The target is the ShKT domain-containing protein from Steinernema.

Target sequence: MKISALYTVVVVSAIHHFCASERIDPLCDEYQRWEDEYKCGPKEYLIAYAKHYCYLFTEPDLVATFTPIGKKSVFCIRLCLLDRTQKYLSDKKAPFNATDCAELNRVEHVDFHPECYQECGFCKLQPTDVGAALFKRLSTAFCKKSN

Starting minibinder sequence: MTEKQKLIELVKTGDLTEEELLEIIMKASGEDEDDVAEQLKEVAKDGKPTLEDLKNEAITTIYIKDFP

A model of the two together, with the target as the first chain:
């Protein structure tokens, strides 16, 4: 087997996977690309919250504690939030000022997170599906409270 | 390895007792024994947590301990 031929195949395959992943697969690095453009700062929603927790829910040891239903719900939420954020930013001029960054944070927490958690069935999970502490914190924050 | 990663590995492989796992959950969550016991009933089939239930809850609690 020729080393240069193997290297070429591996490099070309990686390039194909990278291009396909960027266009199809939701990646938590998308929040970094948005931050590079809109420049809210490292302590604001896109980095300190969105990117951070997006990657947290890919940690193998954490995800291994979820049931299959819990895994599906969390994955659905990650995709839902990326889609909502993409649509929200699509008609906004960069960079953002402080008011724009605060509004993004507000809309994400008040509208997009509750909508995605509801849409992805998180609010109907059992505590065992993702663990009691995690379920309690996220459901308290983002699940609709009865009147 | 970070402090968090060392603790996760200890829980996964350290052959810890129920009491040791409970203490880890209490310290990571900042909650007292009664509150932790109530949470564990919620993840347990029939309200009695297994050793595996304790390990899973410990791992989850360690990961989220810094959540706002």
């Amino acid at each position: 087997m020729k080393i240069s031929a193997l290297y070429t195949v591996v490099v070309v395959s990686a390039i194909h996977h990278f291009c396909a992943s960027e266009r199809i697969d939701p990646l938590c690095d998308e929040y970094q690309r948005w931050e590079d453009e809109y420049k809210c700062g490292p302590k604001e929603y896109l980095i300190a919250y969105a990117k951070h927790y997006c990657y947290l829910f890919t940690e193998p040891d954490l995800v291994a504690t979820f049931t299959p239903i819990g895994k599906k719900s969390v994955f659905c939420i990650r995709l839902c939030l990326l889609d909502r954020t993409q649509k929200y930013l699509s008609d906004k001029k960069a960079p953002f000022n402080a008011t724009d960054c605060a509004e993004l944070n507000r809309v994400e927490h008040v509208d997009f997170h509750p909508e995605c958690y509801q849409e992805c069935g998180f609010c109907k999970l059992q505590p065992t599906d993702v663990g009691a502490a995690l379920f309690k914190r996220l459901s308290t924050a983002f699940c609709k409270k009865s009147n | 390895m970070t402090e968090k990663q060392k603790l996760i590995e200890l829980v996964k492989t350290g052959d810890l007792t129920e009491e040791e796992l409970l203490e880890i959950i209490m310290k990571a969550s900042g909650e007292d024994e009664d509150d932790v016991a109530e949470q564990l009933k919620e993840v347990a089939k029939d309200g009695k947590p297994t050793l595996e239930d304790l390990k899973n809850e410990a791992i989850t609690t360690i990961y989220i301990k810094d959540f706002p």

The structures and binding effects described here all come from computation, not from experiment.

The first mutant, Glu33→Arg in the binder's third helix, scores above the starting design and becomes the reference, the design that gets built on and compared against. The replacement turns a negative charge positive, but neither side chain keeps a steady hold on the target, so contacts don't explain the gain.

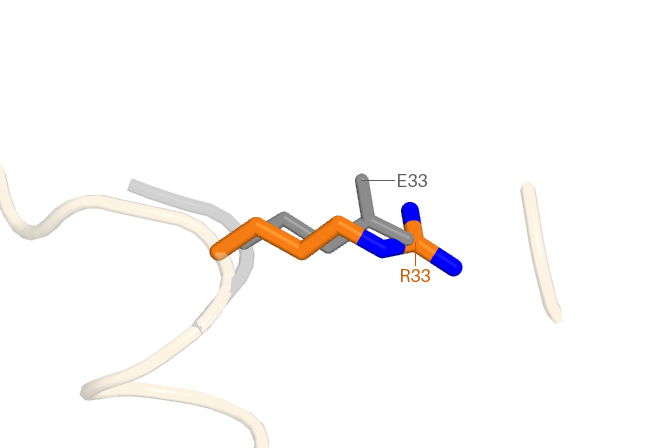
Glu33→Arg, with the old side chain in gray and the new one in orange; target residues, blue in close-ups, are too distant to appear here. In every panel, a dashed line is a polar contact in that particular model; the description keeps to bonds found in a majority of the models.

Tyr63→Trp, in the fourth helix, scores below the reference. The tyrosine rests against the target's Leu56, Glu59, Asp61 and Leu62, whereas with tryptophan the binder cannot be placed reliably. The double ring may be too large for this spot.

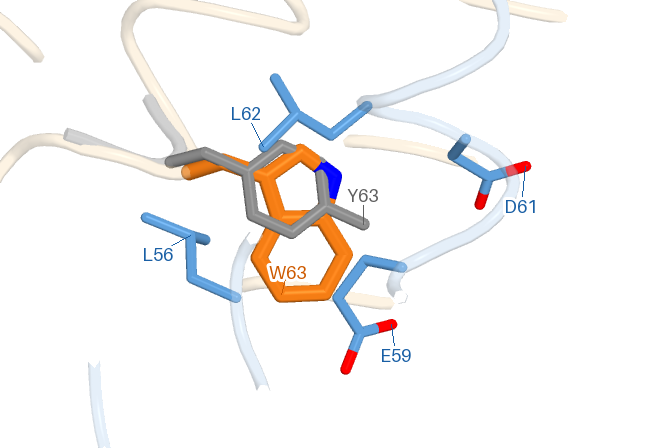
Tyr63→Trp beside target residues Leu56, Glu59, Asp61 and Leu62.

Glu57→Phe + Phe67→Ala also scores below the reference. In the binder's fourth helix, Glu57 hydrogen-bonds to the backbone of the target's Ala132 and Ala133; phenylalanine touches both but cannot make those bonds. In the binder's tail, Phe67 lies against the target's Tyr53, Leu56, Phe57 and Leu138, and of these alanine reaches only Tyr53, though its backbone bonds to Arg137. Either replacement could be responsible.

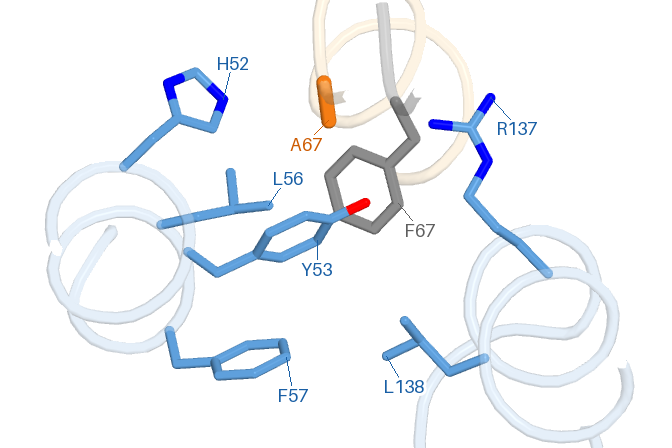
Phe67→Ala with the target's His52, Tyr53, Leu56, Phe57, Arg137 and Leu138.

With Glu57→Asn alone, the mutant scores below the reference. The shorter, neutral side chain only grazes the target's Ala132 and Ala133 and loses the hydrogen bonds, while the binder's Glu42 and Val43 also give up contacts. This suggests that the target backbone here calls for glutamate's reach, its charge, or both.

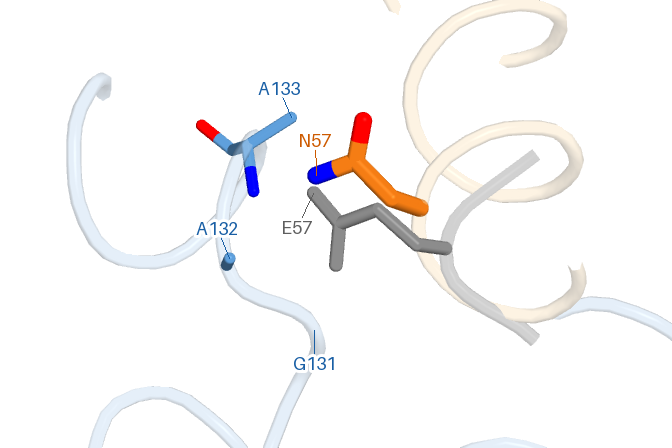
Glu57→Asn near the target's Gly131, Ala132 and Ala133.

Thr60→Ile, in the fourth helix, scores above the reference and is carried forward. In the outgoing reference, threonine contacts only the target's Leu62; isoleucine reaches Thr65 and Gly131 as well. Both side chains branch close to the backbone, but isoleucine is larger and nonpolar. It probably fills the space between the target's helices better, enough to outweigh a lost backbone hydrogen bond from binder Val43 to target Thr128.

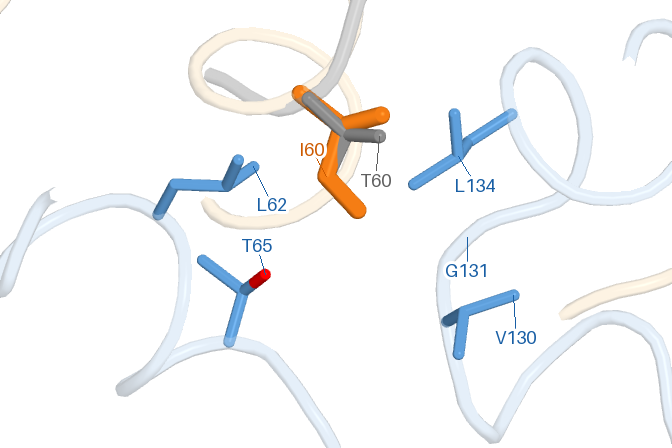
Thr60→Ile among target residues Leu62, Thr65, Val130, Gly131 and Leu134.

The pair Ile8→Asn + Asn56→Phe scores far below the reference. Beforehand, Ile8 in the binder's first helix leans on the target's Asp61, and Asn56 in the fourth meets the target's Thr65. Afterward, the predicted binding position is uncertain. Losing a hydrophobic side chain at one site or adding a bulky ring at the other might each be disruptive, and this mutant cannot separate them.

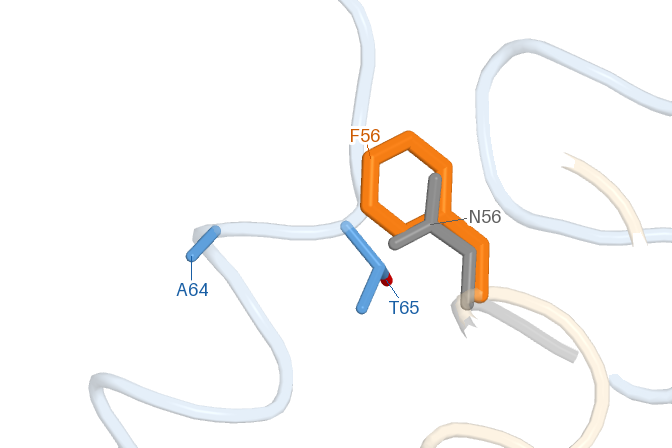
Asn56→Phe next to the target's Ala64 and Thr65.

In the binder's tail, Asp66→Gln scores below the reference. Aspartate just brushes the target's His52, and glutamine finds no lasting partner. The binder's Pro68 also loses its contacts with the target's Tyr49 and Tyr53, so the cost may come from a change in how the tail lies.

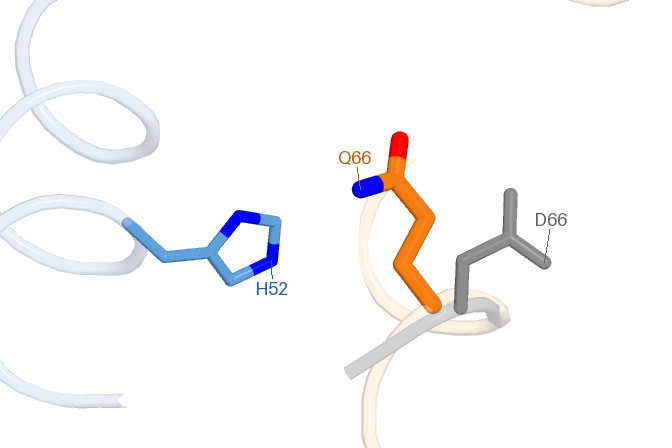
Asp66→Gln and the target's His52.

Ile60→Ala scores far below the reference. Where isoleucine fits against the target's Leu62, Thr65 and Gly131, alanine hardly reaches Leu62, Thr65 and Val130. The binder shifts, and its Phe67 comes away from the target's His52 and Leu56. Alanine, threonine and isoleucine together support the idea that position 60 needs enough bulk to bridge the gap.

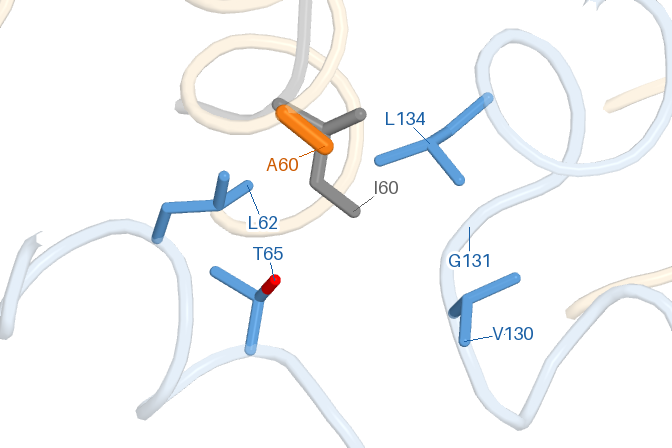
Ile60→Ala with target residues Leu62, Thr65, Val130, Gly131 and Leu134.

Tyr63→Phe + Phe67→Met scores above the reference, and both replacements are kept. Phe63 retains the tyrosine's contacts with the target's Leu56, Glu59, Asp61 and Leu62, so the hydroxyl looks dispensable. Met67 trades the target's His52 and Leu56 for Leu134, Arg137 and Leu138, while keeping Tyr53 and the backbone hydrogen bond to Arg137. Flexible methionine may suit this leucine-rich patch, but neither replacement can be credited alone.

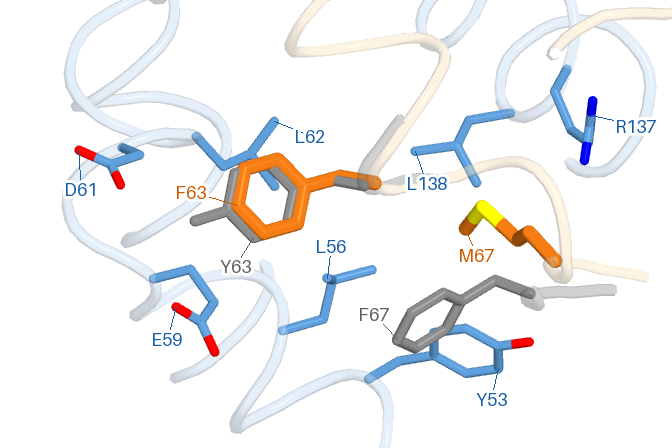
Tyr63→Phe + Phe67→Met with the target's Tyr53, Leu56, Glu59, Asp61, Leu62, Arg137 and Leu138.

Glu42→Leu, in the third helix, scores about level with the reference and is not adopted. Both side chains sit against the target's Pro127, a contact that apparently gains little from being more hydrophobic.

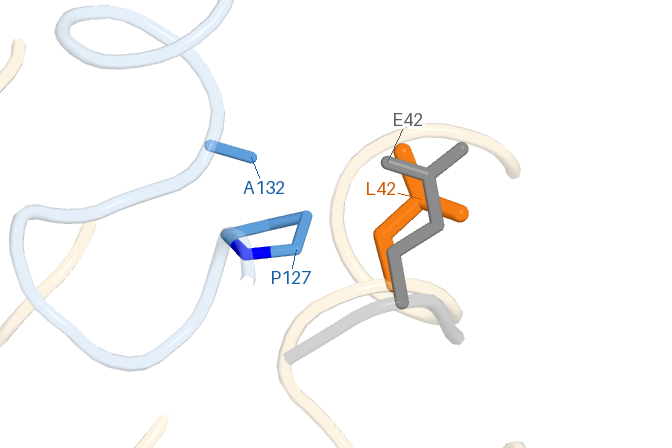
Glu42→Leu near the target's Pro127 and Ala132.

Combining Asn56→Leu + Phe63→Met gives a mutant that scores far below the reference. Leucine meets the target's Thr65 just as asparagine does. Methionine at 63 keeps the target's Glu59 and Leu62 but lets go of Leu56 and Asp61, although the binder's Met67 picks up Leu56. Losing the broad, flat ring is a plausible cause, but the change at 56 may matter too.

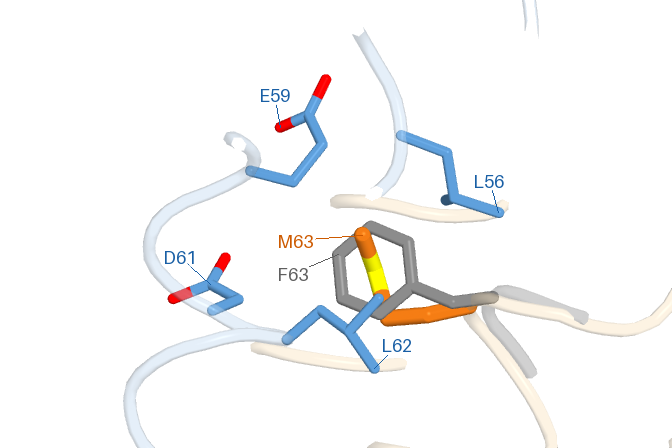
Phe63→Met beside target residues Leu56, Glu59, Asp61 and Leu62.

In the first helix, Lys4→Arg scores above the reference and is carried forward. Lysine has no stable contact with the target, while arginine forms a salt bridge with the target's Glu59. Its slightly longer reach and broad charged tip probably make that pairing easier. The gain comes even though the binder's Met67 and Pro68 lose some packing.

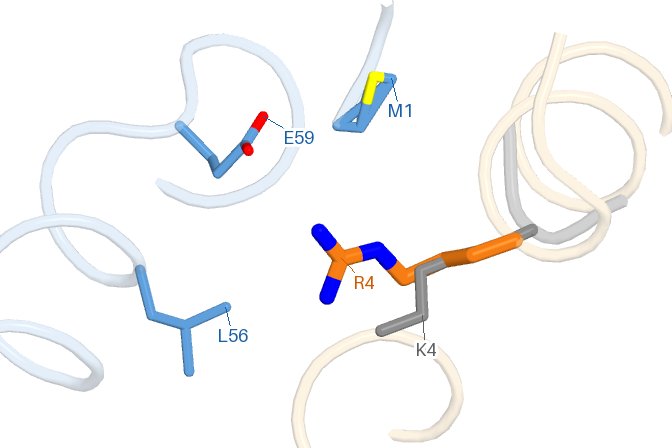
Lys4→Arg with the target's Met1, Leu56 and Glu59.

Thr61→Ile, in the fourth helix, scores far below the reference. Threonine only skims the target's Ala133, and isoleucine makes fuller contact, but the binder's Val43 loses touch with the target's Thr128 and Gly131. The added bulk may prop the third helix away from the target. The same replacement that helps at position 60 hurts one residue along.

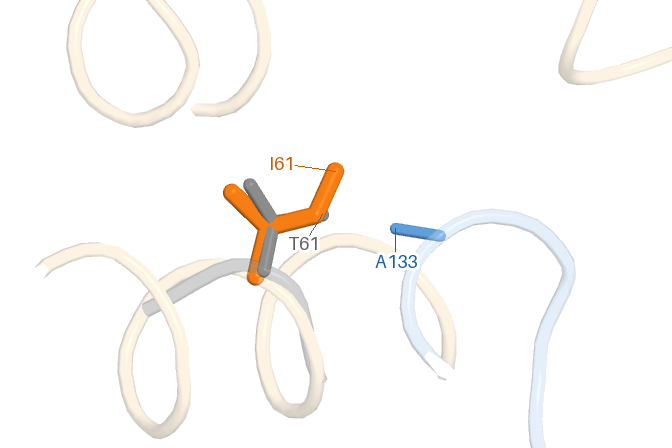
Thr61→Ile next to the target's Ala133.

The third-helix mutant Gln39→Leu scores below the reference. Either side chain lies against the target's Ala132 and Ala133, so leucine adds no new partner, and binder Val43 loses target Gly131. A small change in how the helix sits could account for the drop.

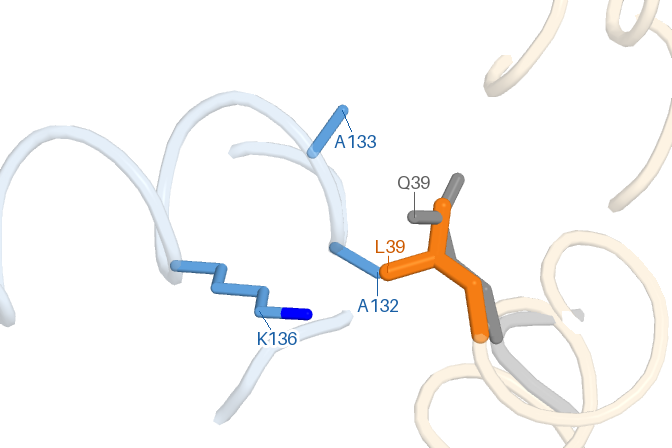
Gln39→Leu near target residues Ala132, Ala133 and Lys136.

Leu22→Ile + Thr61→Ile scores far below the reference. Position 22, in the second helix, has no persistent target contact with either side chain. Ile61 again presses on the target's Ala133, and binder Val43 again parts from target Thr128 and Gly131, this time with binder Glu42 leaving target Pro127. Since Thr61→Ile causes a large drop by itself, it is the likelier cause.

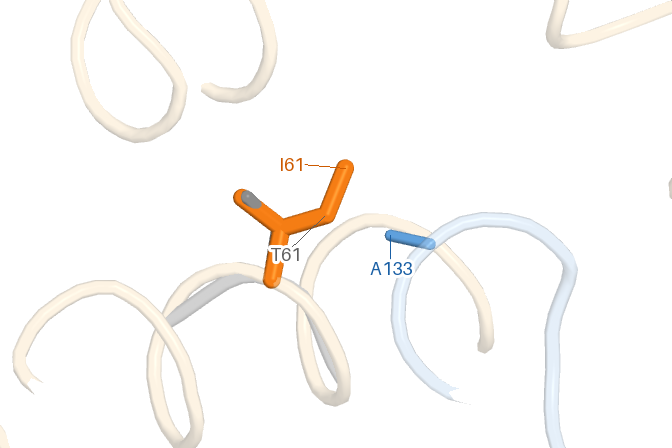
Thr61→Ile in the double mutant, with the target's Ala133.

With Glu18→Pro, the design scores roughly the same as the reference, which stays unchanged. Neither residue engages the target from this second-helix position. Proline often disrupts helices, but may be tolerated here because it sits near the start of one.

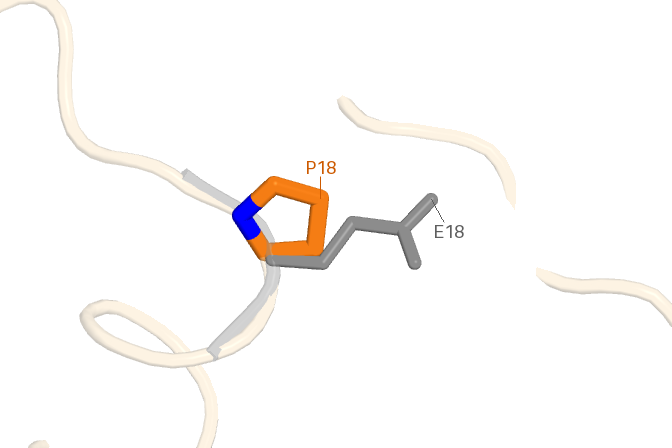
Glu18→Pro, with no target residue near enough to show.

Val43→Ile + Glu57→Lys scores far below the reference. The binder's Val43 nestles against the target's Pro127, Thr128, Gly131 and Ala132, and its Glu57 bonds to the adjoining target backbone. The mutant has no dependable predicted placement. Isoleucine could crowd a close fit, and lysine's charged tip cannot accept hydrogen bonds, but their effects are not separated.

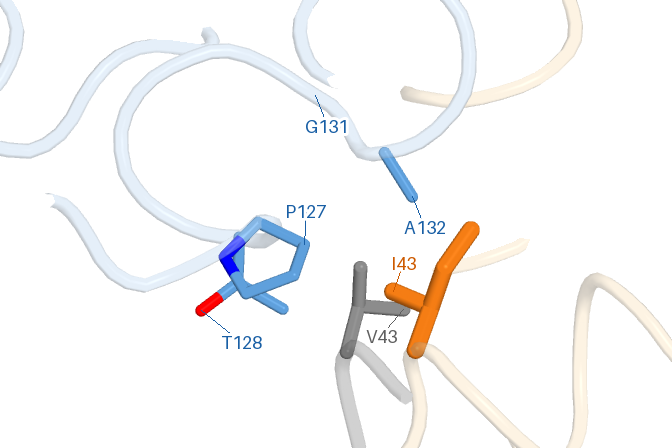
Val43→Ile among the target's Pro127, Thr128, Gly131 and Ala132.

On its own, Glu57→Arg scores far below the reference. Glutamate's hydrogen bonds to the target's Ala132 and Ala133 give way to a complex that cannot be modelled with confidence. A carboxylate accepts hydrogen bonds from backbone NH groups, while arginine's side chain is a donor. A need for a well-placed acceptor would fit the results with phenylalanine, asparagine and lysine as well.

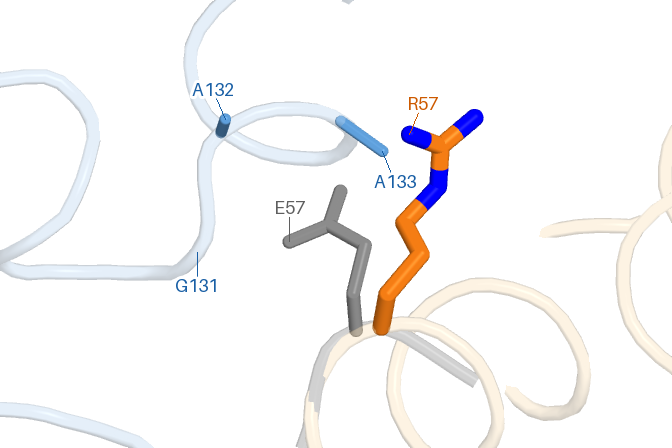
Glu57→Arg near target residues Gly131, Ala132 and Ala133.

The best design overall carries Lys4→Arg + Glu33→Arg + Thr60→Ile + Tyr63→Phe + Phe67→Met. It scores far above the starting design, and its interface is predicted with confidence.

Final sequence: MTERQKLIELVKTGDLTEEELLEIIMKASGEDRDDVAEQLKEVAKDGKPTLEDLKNEAIITIFIKDMP

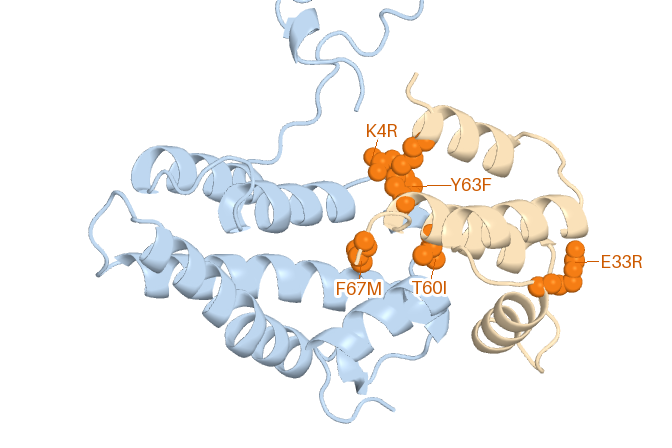
The whole final complex, with the target in pale blue, the binder in pale orange and the side chains that differ from the start as orange spheres.

Against this target, the predictions favor a hydrophobic face along the binder's fourth helix and tail. That means isoleucine at 60 against the target's Leu62 and Thr65, a single aromatic ring at 63 against Leu56 and Leu62, and nonpolar side chains at 64 and 67 near Leu134. Phenylalanine at 63 and methionine at 67 are supported as a pair.

Around that face, they favor glutamate at binder position 57 for the backbone of target Ala132 and Ala133, and an undisturbed valine at 43 against the target's Pro127 to Ala132 stretch. Positive charges on the first helix complement the target's acidic patch, with binder Arg4 pairing with Glu59 and binder Lys12 with Asp61. Arginine at 33 is also preferred, for reasons the contacts don't reveal.

The predictions argue against replacing the binder's Glu57, especially with a positive residue, and against alanine at 60, isoleucine at 61, tryptophan at 63, leucine at 39 and glutamine at 66. Changes at 8, 43 and 56, and methionine at 63, appear only in double mutants that score far below the reference, so they deserve caution, though their individual costs are unknown.